Side-chain replacements in a nanobody against a DUF2188 protein

The surface covered by this nanobody consisted mainly of the target's N-terminal loop and a helix near its C-terminus, with a tyrosine on a strand also taking part. The target was a DUF2188 domain-containing protein from Mycobacteriaceae, possibly just one domain of it. All structures and binding outcomes here were computer predictions, not measurements.

Target sequence: MSRPDINAGAWYLRARPDGSWDVCEPTTGEAYARVTGDPETGELRVSGDPIAGEAGAEAVRRFLRQFVP

Starting nanobody: QVQLVESGGGSVQAGGSLRLSCAASGKTSSINAFGWFRQAPGKEREGVAALNKNGDGAYYADSVKGRFTVSLDNAKNTVYLQMNSLKPEDTALYYCAAQRLAGEVDDETGGWNYWGQGTQVTVSA

Folding the sequences together gives this model.
């Protein structure tokens, strides 16, 4: 599953080969959370730090929304 | 900063093909990802395809999946959109966009910091 990286300002989302994103601190590169899409519903799941995870999910939704008619 | 210049637009009959190019110049080391967007008259701008500056992470809108291919020539800092099996509904002004590697994100542009002026694609029935 192919996904681009997303610059989310306070966070940097690094795409993983499985289609999830690591939510990383941009100056250190350290991952604090992960955002995963649900293939059946299209809903996002978050694991790890809840603050980083919520911010990452918002950035992913903003990115994906641009590609829906 | 960064300048993006699209080319390759034109008119074609349905079923035809076109290849768009987007040449990036300036501070291109700051670019994280490229995107292609399009806007038809009376419609909102929509994303078509995106990929990372390193050439991986290709992503497509459902409406173009299987027909369009995004790619990158990293040596030329040029991103391409190969458009096959074109349909009249693909008629639009096509824009190239680029996302910064780091720094603040402009939410008004969906996180895409740099935009070209667009190239017209017209597909007739």
């Amino acid at each position: 599953m192919s996904r681009p990286d997303i610059n989310a300002g306070a966070w940097y989302l690094r795409a993983r080969p499985d289609g999830s994103w690591d939510v990383c601190e941009p100056t250190t590169g350290e991952a604090y959370a992960r955002v995963t899409g649900d293939p059946e519903t299209g809903e996002l799941r978050v694991s790890g730090d809840p603050i980083a995870g919520e911010a990452g999910a918002e950035a992913v939704r903003r990115f994906l929304r641009q590609f829906v008619p | 900063q960064v300048q993006l210049v699209e080319s390759g637009g034109g008119s074609v009959q349905a079923g035809g093909s076109l290849r768009l190019s987007c040449a990036a110049s300036g501070k291109t080391s700051s670019i994280n990802a490229f995107g292609w967007f399009r806007q038809a008259p009376g419609k909102e701008r929509e994303g078509v395809a995106a990929l990372n500056k390193n050439g991986d992470g290709a992503y497509y809108a459902d409406s173009v999946k299987g027909r369009f291919t995004v790619s990158l020539d990293n040596a030329k800092n040029t991103v391409y959109l190969q458009m096959n099996s074109l349909k009249p509904e693909d008629t639009a002004l096509y824009y190239c966009a680029a996302q910064r590697l780091a720094g603040e994100v402009d939410d008004e542009t969906g996180g895409w910091n740099y935009w070209g002026q667009g190239t017209q694609v017209t597909v007739s029935a």

Residues are numbered sequentially along each chain, without an antibody numbering scheme. At the start, the nanobody's CDR2 lay against the target's Ser2 to Asp5 and reached the helix. CDR3 contacted Ile6 to Ala8 in the loop and Arg62, Phe63 and Gln66 in the helix. CDR1 met the target's Tyr12, and the framework residues Phe37 and Gly47 met its Gln66. Each design made one replacement in the baseline, meaning the best nanobody up to that point, and was compared with it.

Asparagine in place of Tyr59, in CDR2, came out behind in the prediction. The tyrosine had packed against the target's Arg3 and Pro4 in the loop and Phe63, Leu64 and Phe67 in the helix. With asparagine, the nanobody could not be placed reliably. Losing a ring that spanned both surfaces may have mattered in this sequence, but there were no trustworthy new contacts to check. Tyrosine stayed.

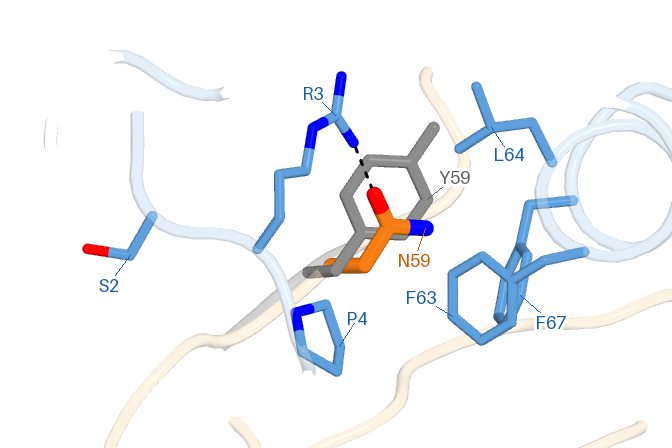
Asparagine (new, orange) in place of Tyr59 (old, gray), with target residues in blue, including Arg3, Pro4, Phe63 and Phe67. The close-ups each come from a single predicted structure, whose polar contacts are dashed; some don't hold up in repeat predictions, and the text doesn't count them.

Leucine in place of Arg100, in CDR3, came out ahead in the prediction and became the baseline. Both residues hydrogen-bonded to the target's Asn7 through their backbone, so that bond did not need a long, positively charged side chain. Next door, Gln99 stopped packing against the target's Ile6. Nothing in these contacts accounted for the gain.

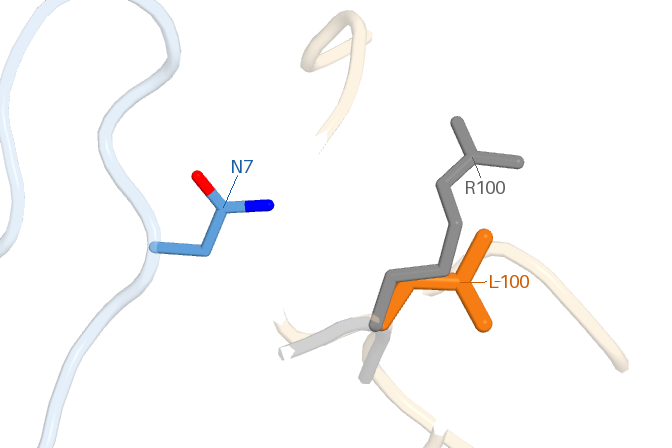
Leucine in place of Arg100, beside the target's Asn7.

With threonine in place of Val105, also in CDR3, the design fell behind in the prediction and was dropped. Valine had packed against the target's Asn7 and Ala8, whereas threonine only grazed Asn7. The nanobody's Leu101 gained a backbone hydrogen bond to Asn7, but its Asp107 lost a salt bridge to the target's Arg62. Threonine is about the size of valine, with a hydroxyl for one methyl, so this spot probably preferred a nonpolar surface.

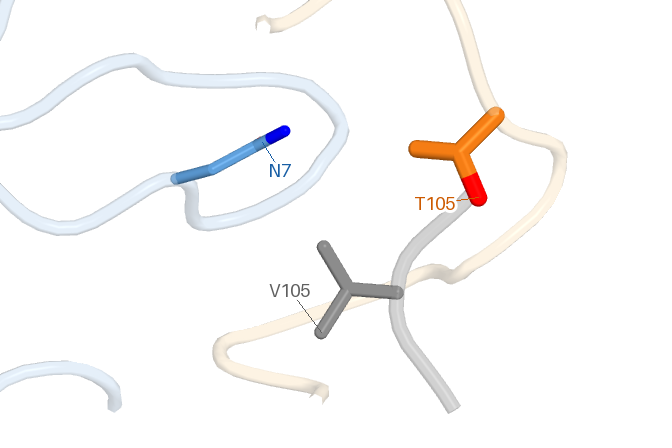
Threonine in place of Val105 near the target's Asn7, with the old nanobody laid onto the new pose.

Valine in place of Leu101, in CDR3, also came out behind in the prediction, so leucine was kept. Each made only glancing contact with the target's Asn7 and Tyr12. Valine is shorter and branches closer to the backbone, which might have suited the loop less well, but the contacts showed no cause.

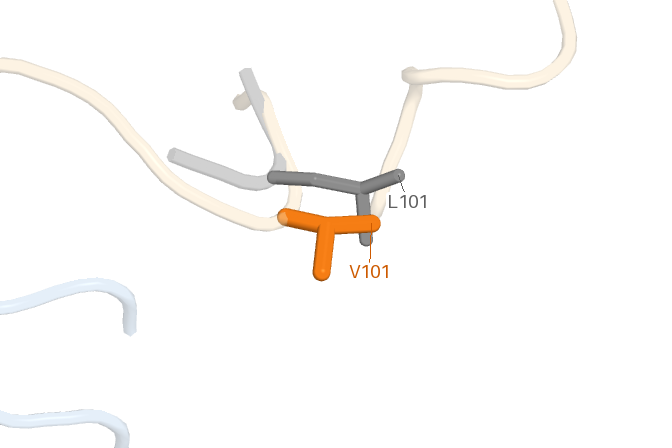
Valine in place of Leu101, with no target residue close enough to be drawn.

Glycine in place of Asn32, in CDR1, left the prediction about level and was not adopted. Asparagine's hydrogen bond to the target's Tyr12 disappeared, and glycine made no lasting contact. Elsewhere, the nanobody's Ala102 picked up packing against Pro26 and its Gly103 a backbone hydrogen bond to Gly9, while the Tyr59–Leu64, Val105–Ala8 and Asp107–Arg62 contacts (nanobody residue first) were lost. These shifts may have offset one another.

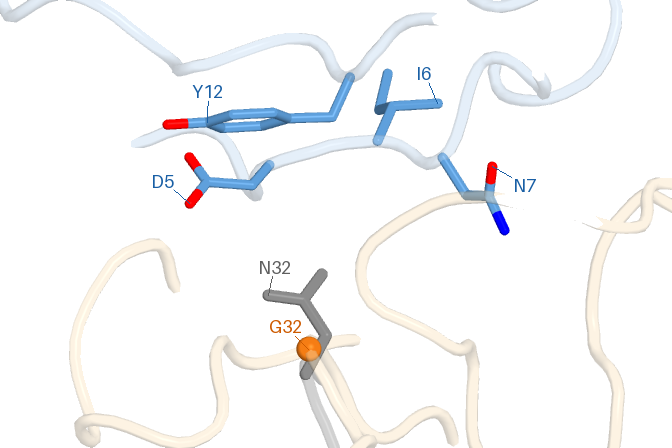
Glycine in place of Asn32, with the target's Asp5, Ile6, Asn7 and Tyr12.

Glycine in place of Ala102, in CDR3, put the design ahead in the prediction and was carried forward. Alanine had brushed the target's Asn7, and glycine brushed Asn7 and Gly9, so the more telling changes lay elsewhere. The nanobody's Gln99 regained its packing against Ile6, its Gly111 formed a backbone hydrogen bond to Asn7, and Thr109 took over from Gly110 in bonding to the target's Gln66. Glycine allows backbone angles that alanine disfavors, which plausibly let CDR3 settle more comfortably.

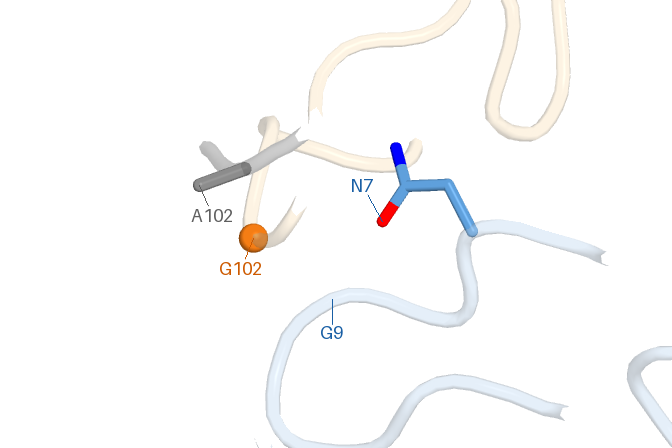
Glycine in place of Ala102, near the target's Asn7 and Gly9.

Phenylalanine in place of Asn52, in CDR2, came out far behind in the prediction and was discarded. Asparagine had packed against the target's Pro4 and Asp5 and hydrogen-bonded to the backbone of Asp5. The replacement yielded no dependable model of the complex. A phenyl ring cannot make that bond and needs more room, and either could have been the problem.

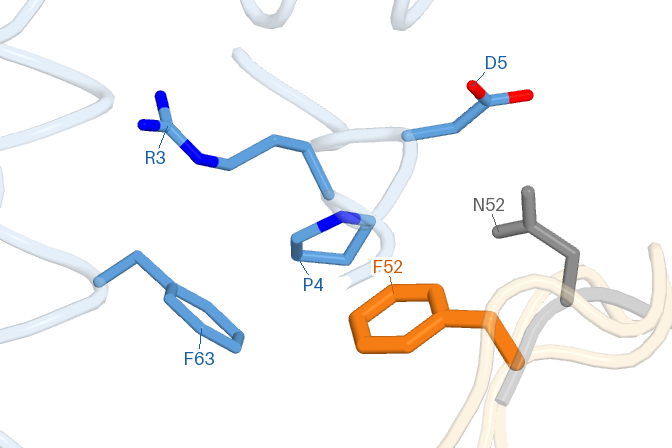
Phenylalanine in place of Asn52, with the target's Arg3, Pro4, Asp5 and Phe63.

Serine in place of Ala58, in CDR2, made little difference to the prediction, and alanine remained. Both hydrogen-bonded to the target's Ser2 through their backbone. The added hydroxyl found no partner on the target, which probably explains the tie.

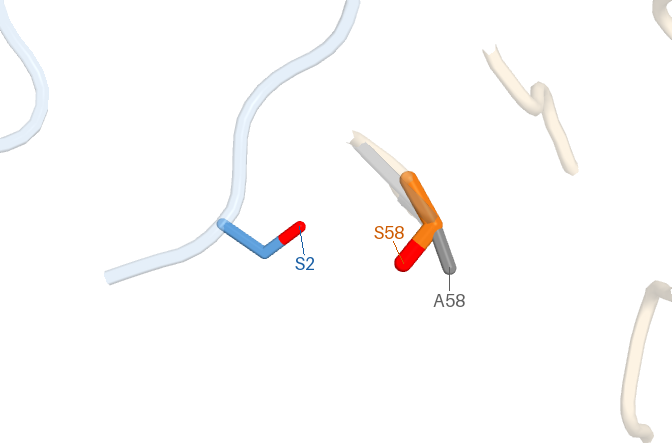
Serine in place of Ala58, beside the target's Ser2.

Aspartate in place of Tyr59 landed far behind in the prediction and was not kept. It formed a salt bridge with the target's Arg3 and still packed against Pro4, but gave up the tyrosine's contacts with Phe63 and Phe67. Backbone bonding to the target's Ser2 rearranged around the nanobody's Asp56 and Ala58, and Gln99 lost its packing against Ile6. The salt bridge apparently could not make up for leaving the helix and putting a charge near its aromatic rings.

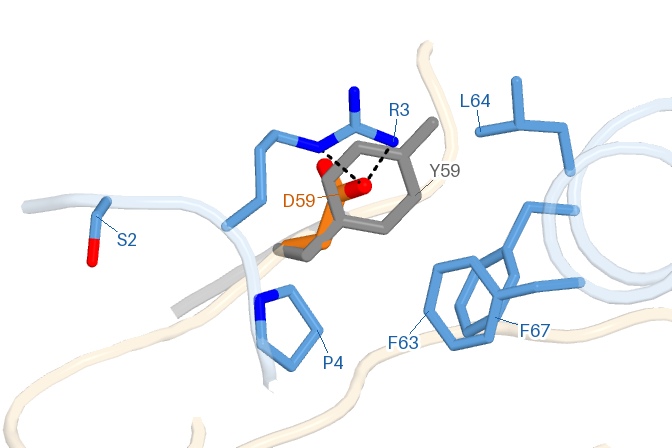
Aspartate in place of Tyr59, with target residues including Arg3, Pro4, Phe63 and Phe67.

With phenylalanine in place of Leu101, the design came out far behind in the prediction, and leucine again stayed. In this baseline leucine packed against the target's Tyr12, and so did phenylalanine. However, the nanobody lost the contacts that had arrived with Gly102: Gln99 with Ile6, Thr109 with Gln66 and Gly111 with Asn7. Its Ala50 and Val105 gained packing against Phe67 and Arg62, respectively. The bulkier ring may have displaced CDR3. Since valine had also lost, leucine's particular size and shape seemed to matter.

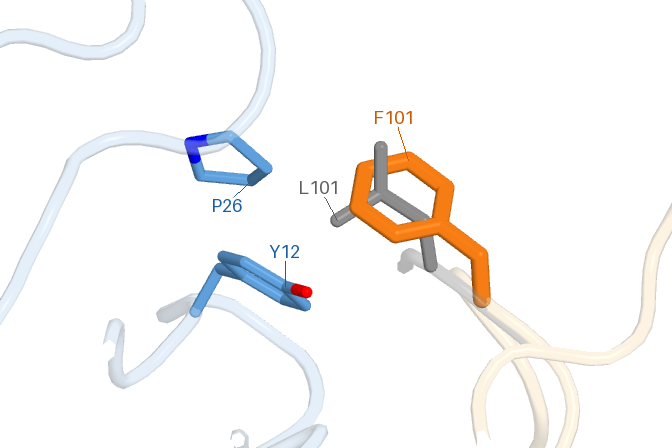
Phenylalanine in place of Leu101, with the target's Tyr12 and Pro26.

Leucine in place of Gly57, in CDR2, ended up behind in the prediction and was set aside. Glycine had skimmed the target's Ser2, Arg3 and Pro4, and leucine added only a faint touch on Ala15. The nanobody even gained contacts elsewhere, from Ala50 to Phe67, Asn52 to Asp5 and Val105 to Arg62, so the contacts did not explain the loss. CDR2 may have needed glycine's backbone freedom here.

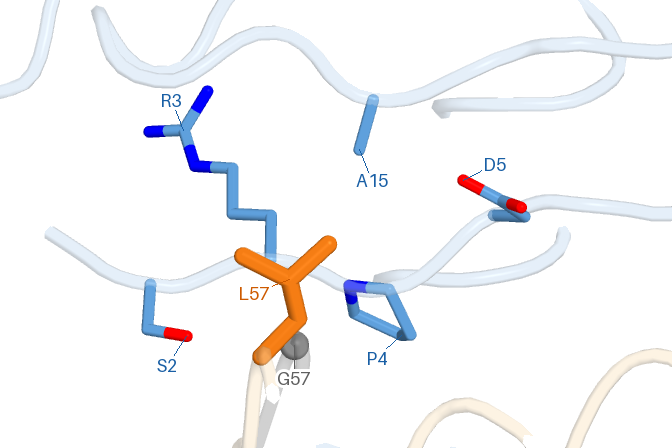
Leucine in place of Gly57, with the target's Ser2 to Asp5 and Ala15.

Arginine in place of Gln99, in CDR3, came out far behind in the prediction, leaving the baseline unchanged. Glutamine had hydrogen-bonded to the backbone of the target's Asp5 and Asn7 and packed against Ile6 and Asn7. With arginine, the position of the nanobody was uncertain. A neutral amide can both donate and accept hydrogen bonds, while the longer, charged arginine side chain only donates and probably fitted this stretch of backbone poorly.

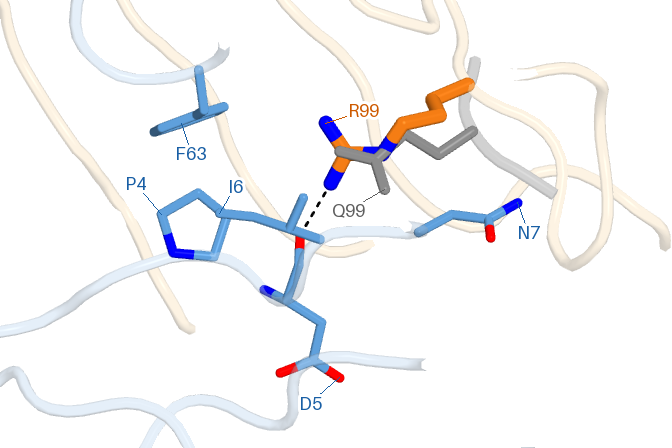
Arginine in place of Gln99, with the target's Pro4 to Asn7 and Phe63.

Isoleucine in place of Ala50, in CDR2, fell far behind in the prediction and was rejected. Alanine had packed against the target's Pro4, and isoleucine reached Phe63 and Phe67 as well. Yet although the nanobody's Val105 gained packing against Arg62, CDR3 again lost the Gln99, Thr109 and Gly111 contacts that had come with Gly102. The larger side chain probably acted as a wedge, adding local packing at the expense of the overall fit.

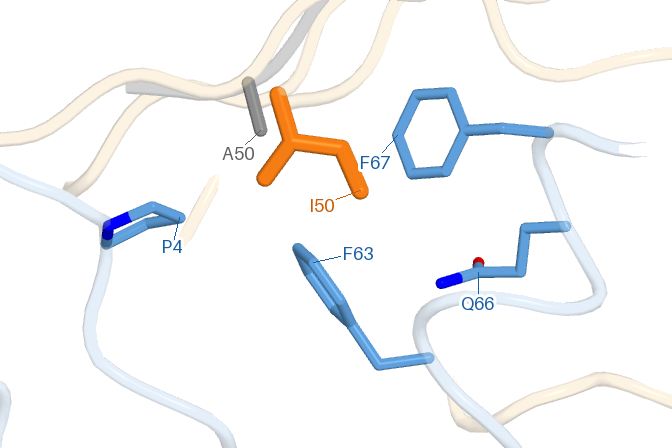
Isoleucine in place of Ala50, with the target's Pro4, Phe63, Gln66 and Phe67.

Threonine in place of Ala33, in CDR1, came out ahead in the prediction and joined the baseline. Alanine had made no consistent contact, while threonine lightly touched the target's Pro4 and Asp5. It may have filled a little space beside the loop, though such faint contact is a weak explanation. The nanobody's Gln99 lost its packing against Ile6, as it had in both better and worse designs, so that contact was a poor guide to the outcome.

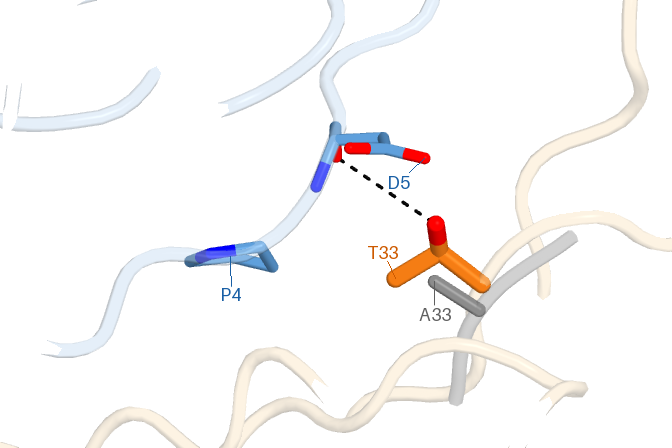
Threonine in place of Ala33, near the target's Pro4 and Asp5.

Leucine in place of Trp112, in CDR3, put the design far behind in the prediction, and tryptophan was retained. Tryptophan had packed against the target's Phe63 and Phe67 and hydrogen-bonded to Gln66, whereas leucine kept only Phe63. The nanobody's Tyr59 traded Phe63 for Leu64, its Gln99 lost the bond to the Asp5 backbone, and its Leu101 lost packing against Pro26. The indole, with a broad face and a hydrogen-bond donor, seemed to steady much of the interface.

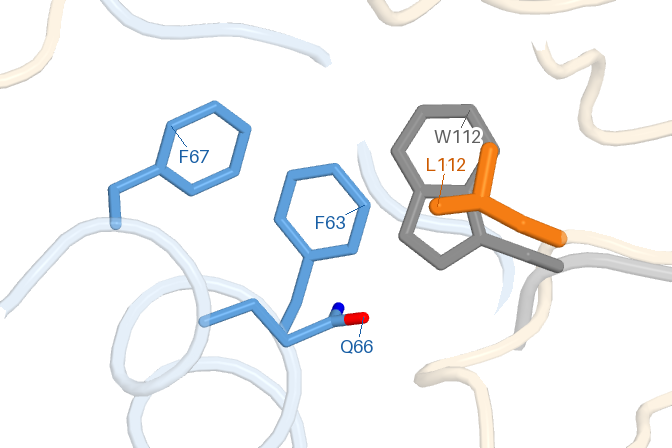
Leucine in place of Trp112, with the target's Phe63, Gln66 and Phe67.

Asparagine in place of Tyr59, now on a baseline carrying Leu100, Gly102 and Thr33, came out about even in the prediction and was not adopted. It packed against the target's Pro4 and Phe63 but not Arg3 or Phe67. The nanobody's Ala50 moved from Pro4 to Phe67, its Ala58 gained packing against Met1 and a backbone-to-backbone bond with Ser2, and its Leu101 lost Pro26. The same replacement had lost on the starting sequence, so the intervening changes had apparently made the ring less necessary. Unlike aspartate, neutral asparagine stayed in touch with the helix.

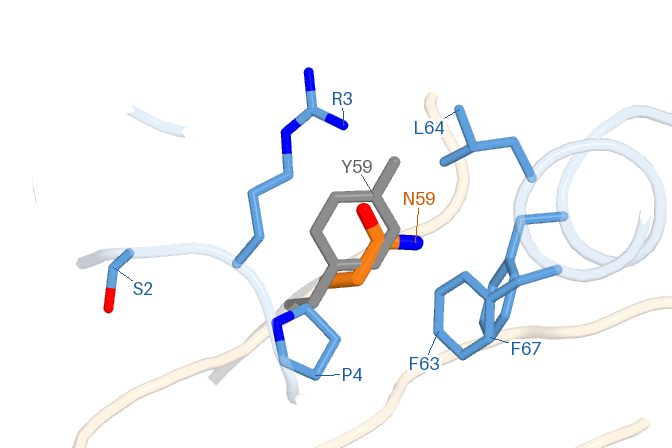
Asparagine in place of Tyr59, with target residues including Ser2, Pro4, Phe63 and Phe67.

Glutamine in place of Asp106, in CDR3, held roughly level in the prediction, so aspartate stayed. Both made only marginal contact with the target's Arg62, and the nanobody's Val105 lost its packing against Asn7. Aspartate had formed no salt bridge, which is probably why removing its charge mattered little.

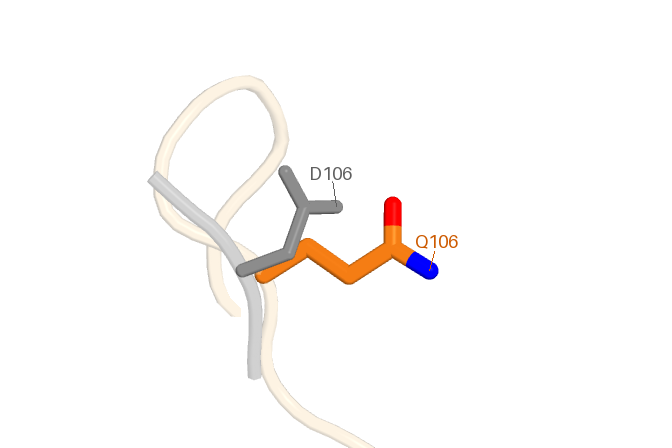
Glutamine in place of Asp106, with no target residue close enough to be drawn.

The best design overall carried threonine in place of Ala33, leucine in place of Arg100 and glycine in place of Ala102. It came out far ahead of the starting nanobody in the prediction, with a confidently modelled interface.

Final nanobody: QVQLVESGGGSVQAGGSLRLSCAASGKTSSINTFGWFRQAPGKEREGVAALNKNGDGAYYADSVKGRFTVSLDNAKNTVYLQMNSLKPEDTALYYCAAQLLGGEVDDETGGWNYWGQGTQVTVSA

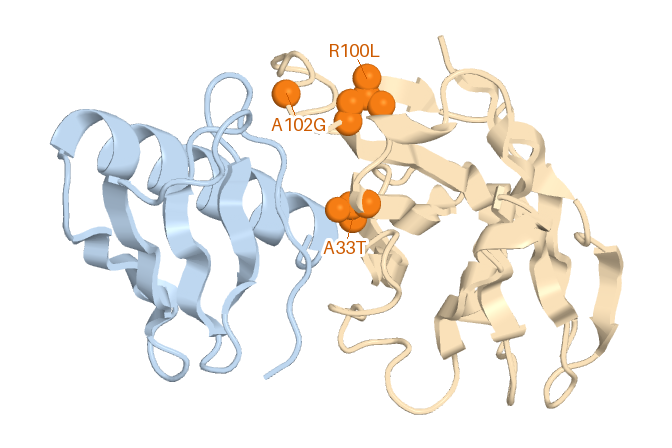
The whole final complex, with the target in pale blue, the nanobody in pale orange and the side chains that differ from the start as orange spheres.

Taken together, the predictions favored a binder that held the target's N-terminal loop with hydrogen bonds and its helix with aromatic packing. On the loop, the nanobody's Asn52 and Gln99 supplied neutral amides for the backbone of Asp5 and, in Gln99's case, Asn7. That target asparagine also bonded with the nanobody's Gly103, Gly111 and Asn113. On the helix, Trp112 covered Phe63 and Phe67 and bonded to Gln66, which the nanobody's Phe37, Gly47 and Thr109 also engaged. Tyr59 spanned loop and helix, although asparagine could stand in for it in the improved sequence.

Around that core, the predictions favored leucine at nanobody position 101 against the target's Tyr12 and Pro26, valine at 105 against Asn7 and Ala8, glycine at 57 and 102, threonine at 33 and leucine at 100. Positions 32, 58 and 106 tolerated the replacements tried. The changes to avoid were added bulk at 50, 52, 57 or 101, valine at 101, threonine at 105, aspartate at 59, arginine at 99 and leucine at 112. Extra local contacts were no guarantee of better predicted binding, and all the gains came from residues whose side chains hardly met the target.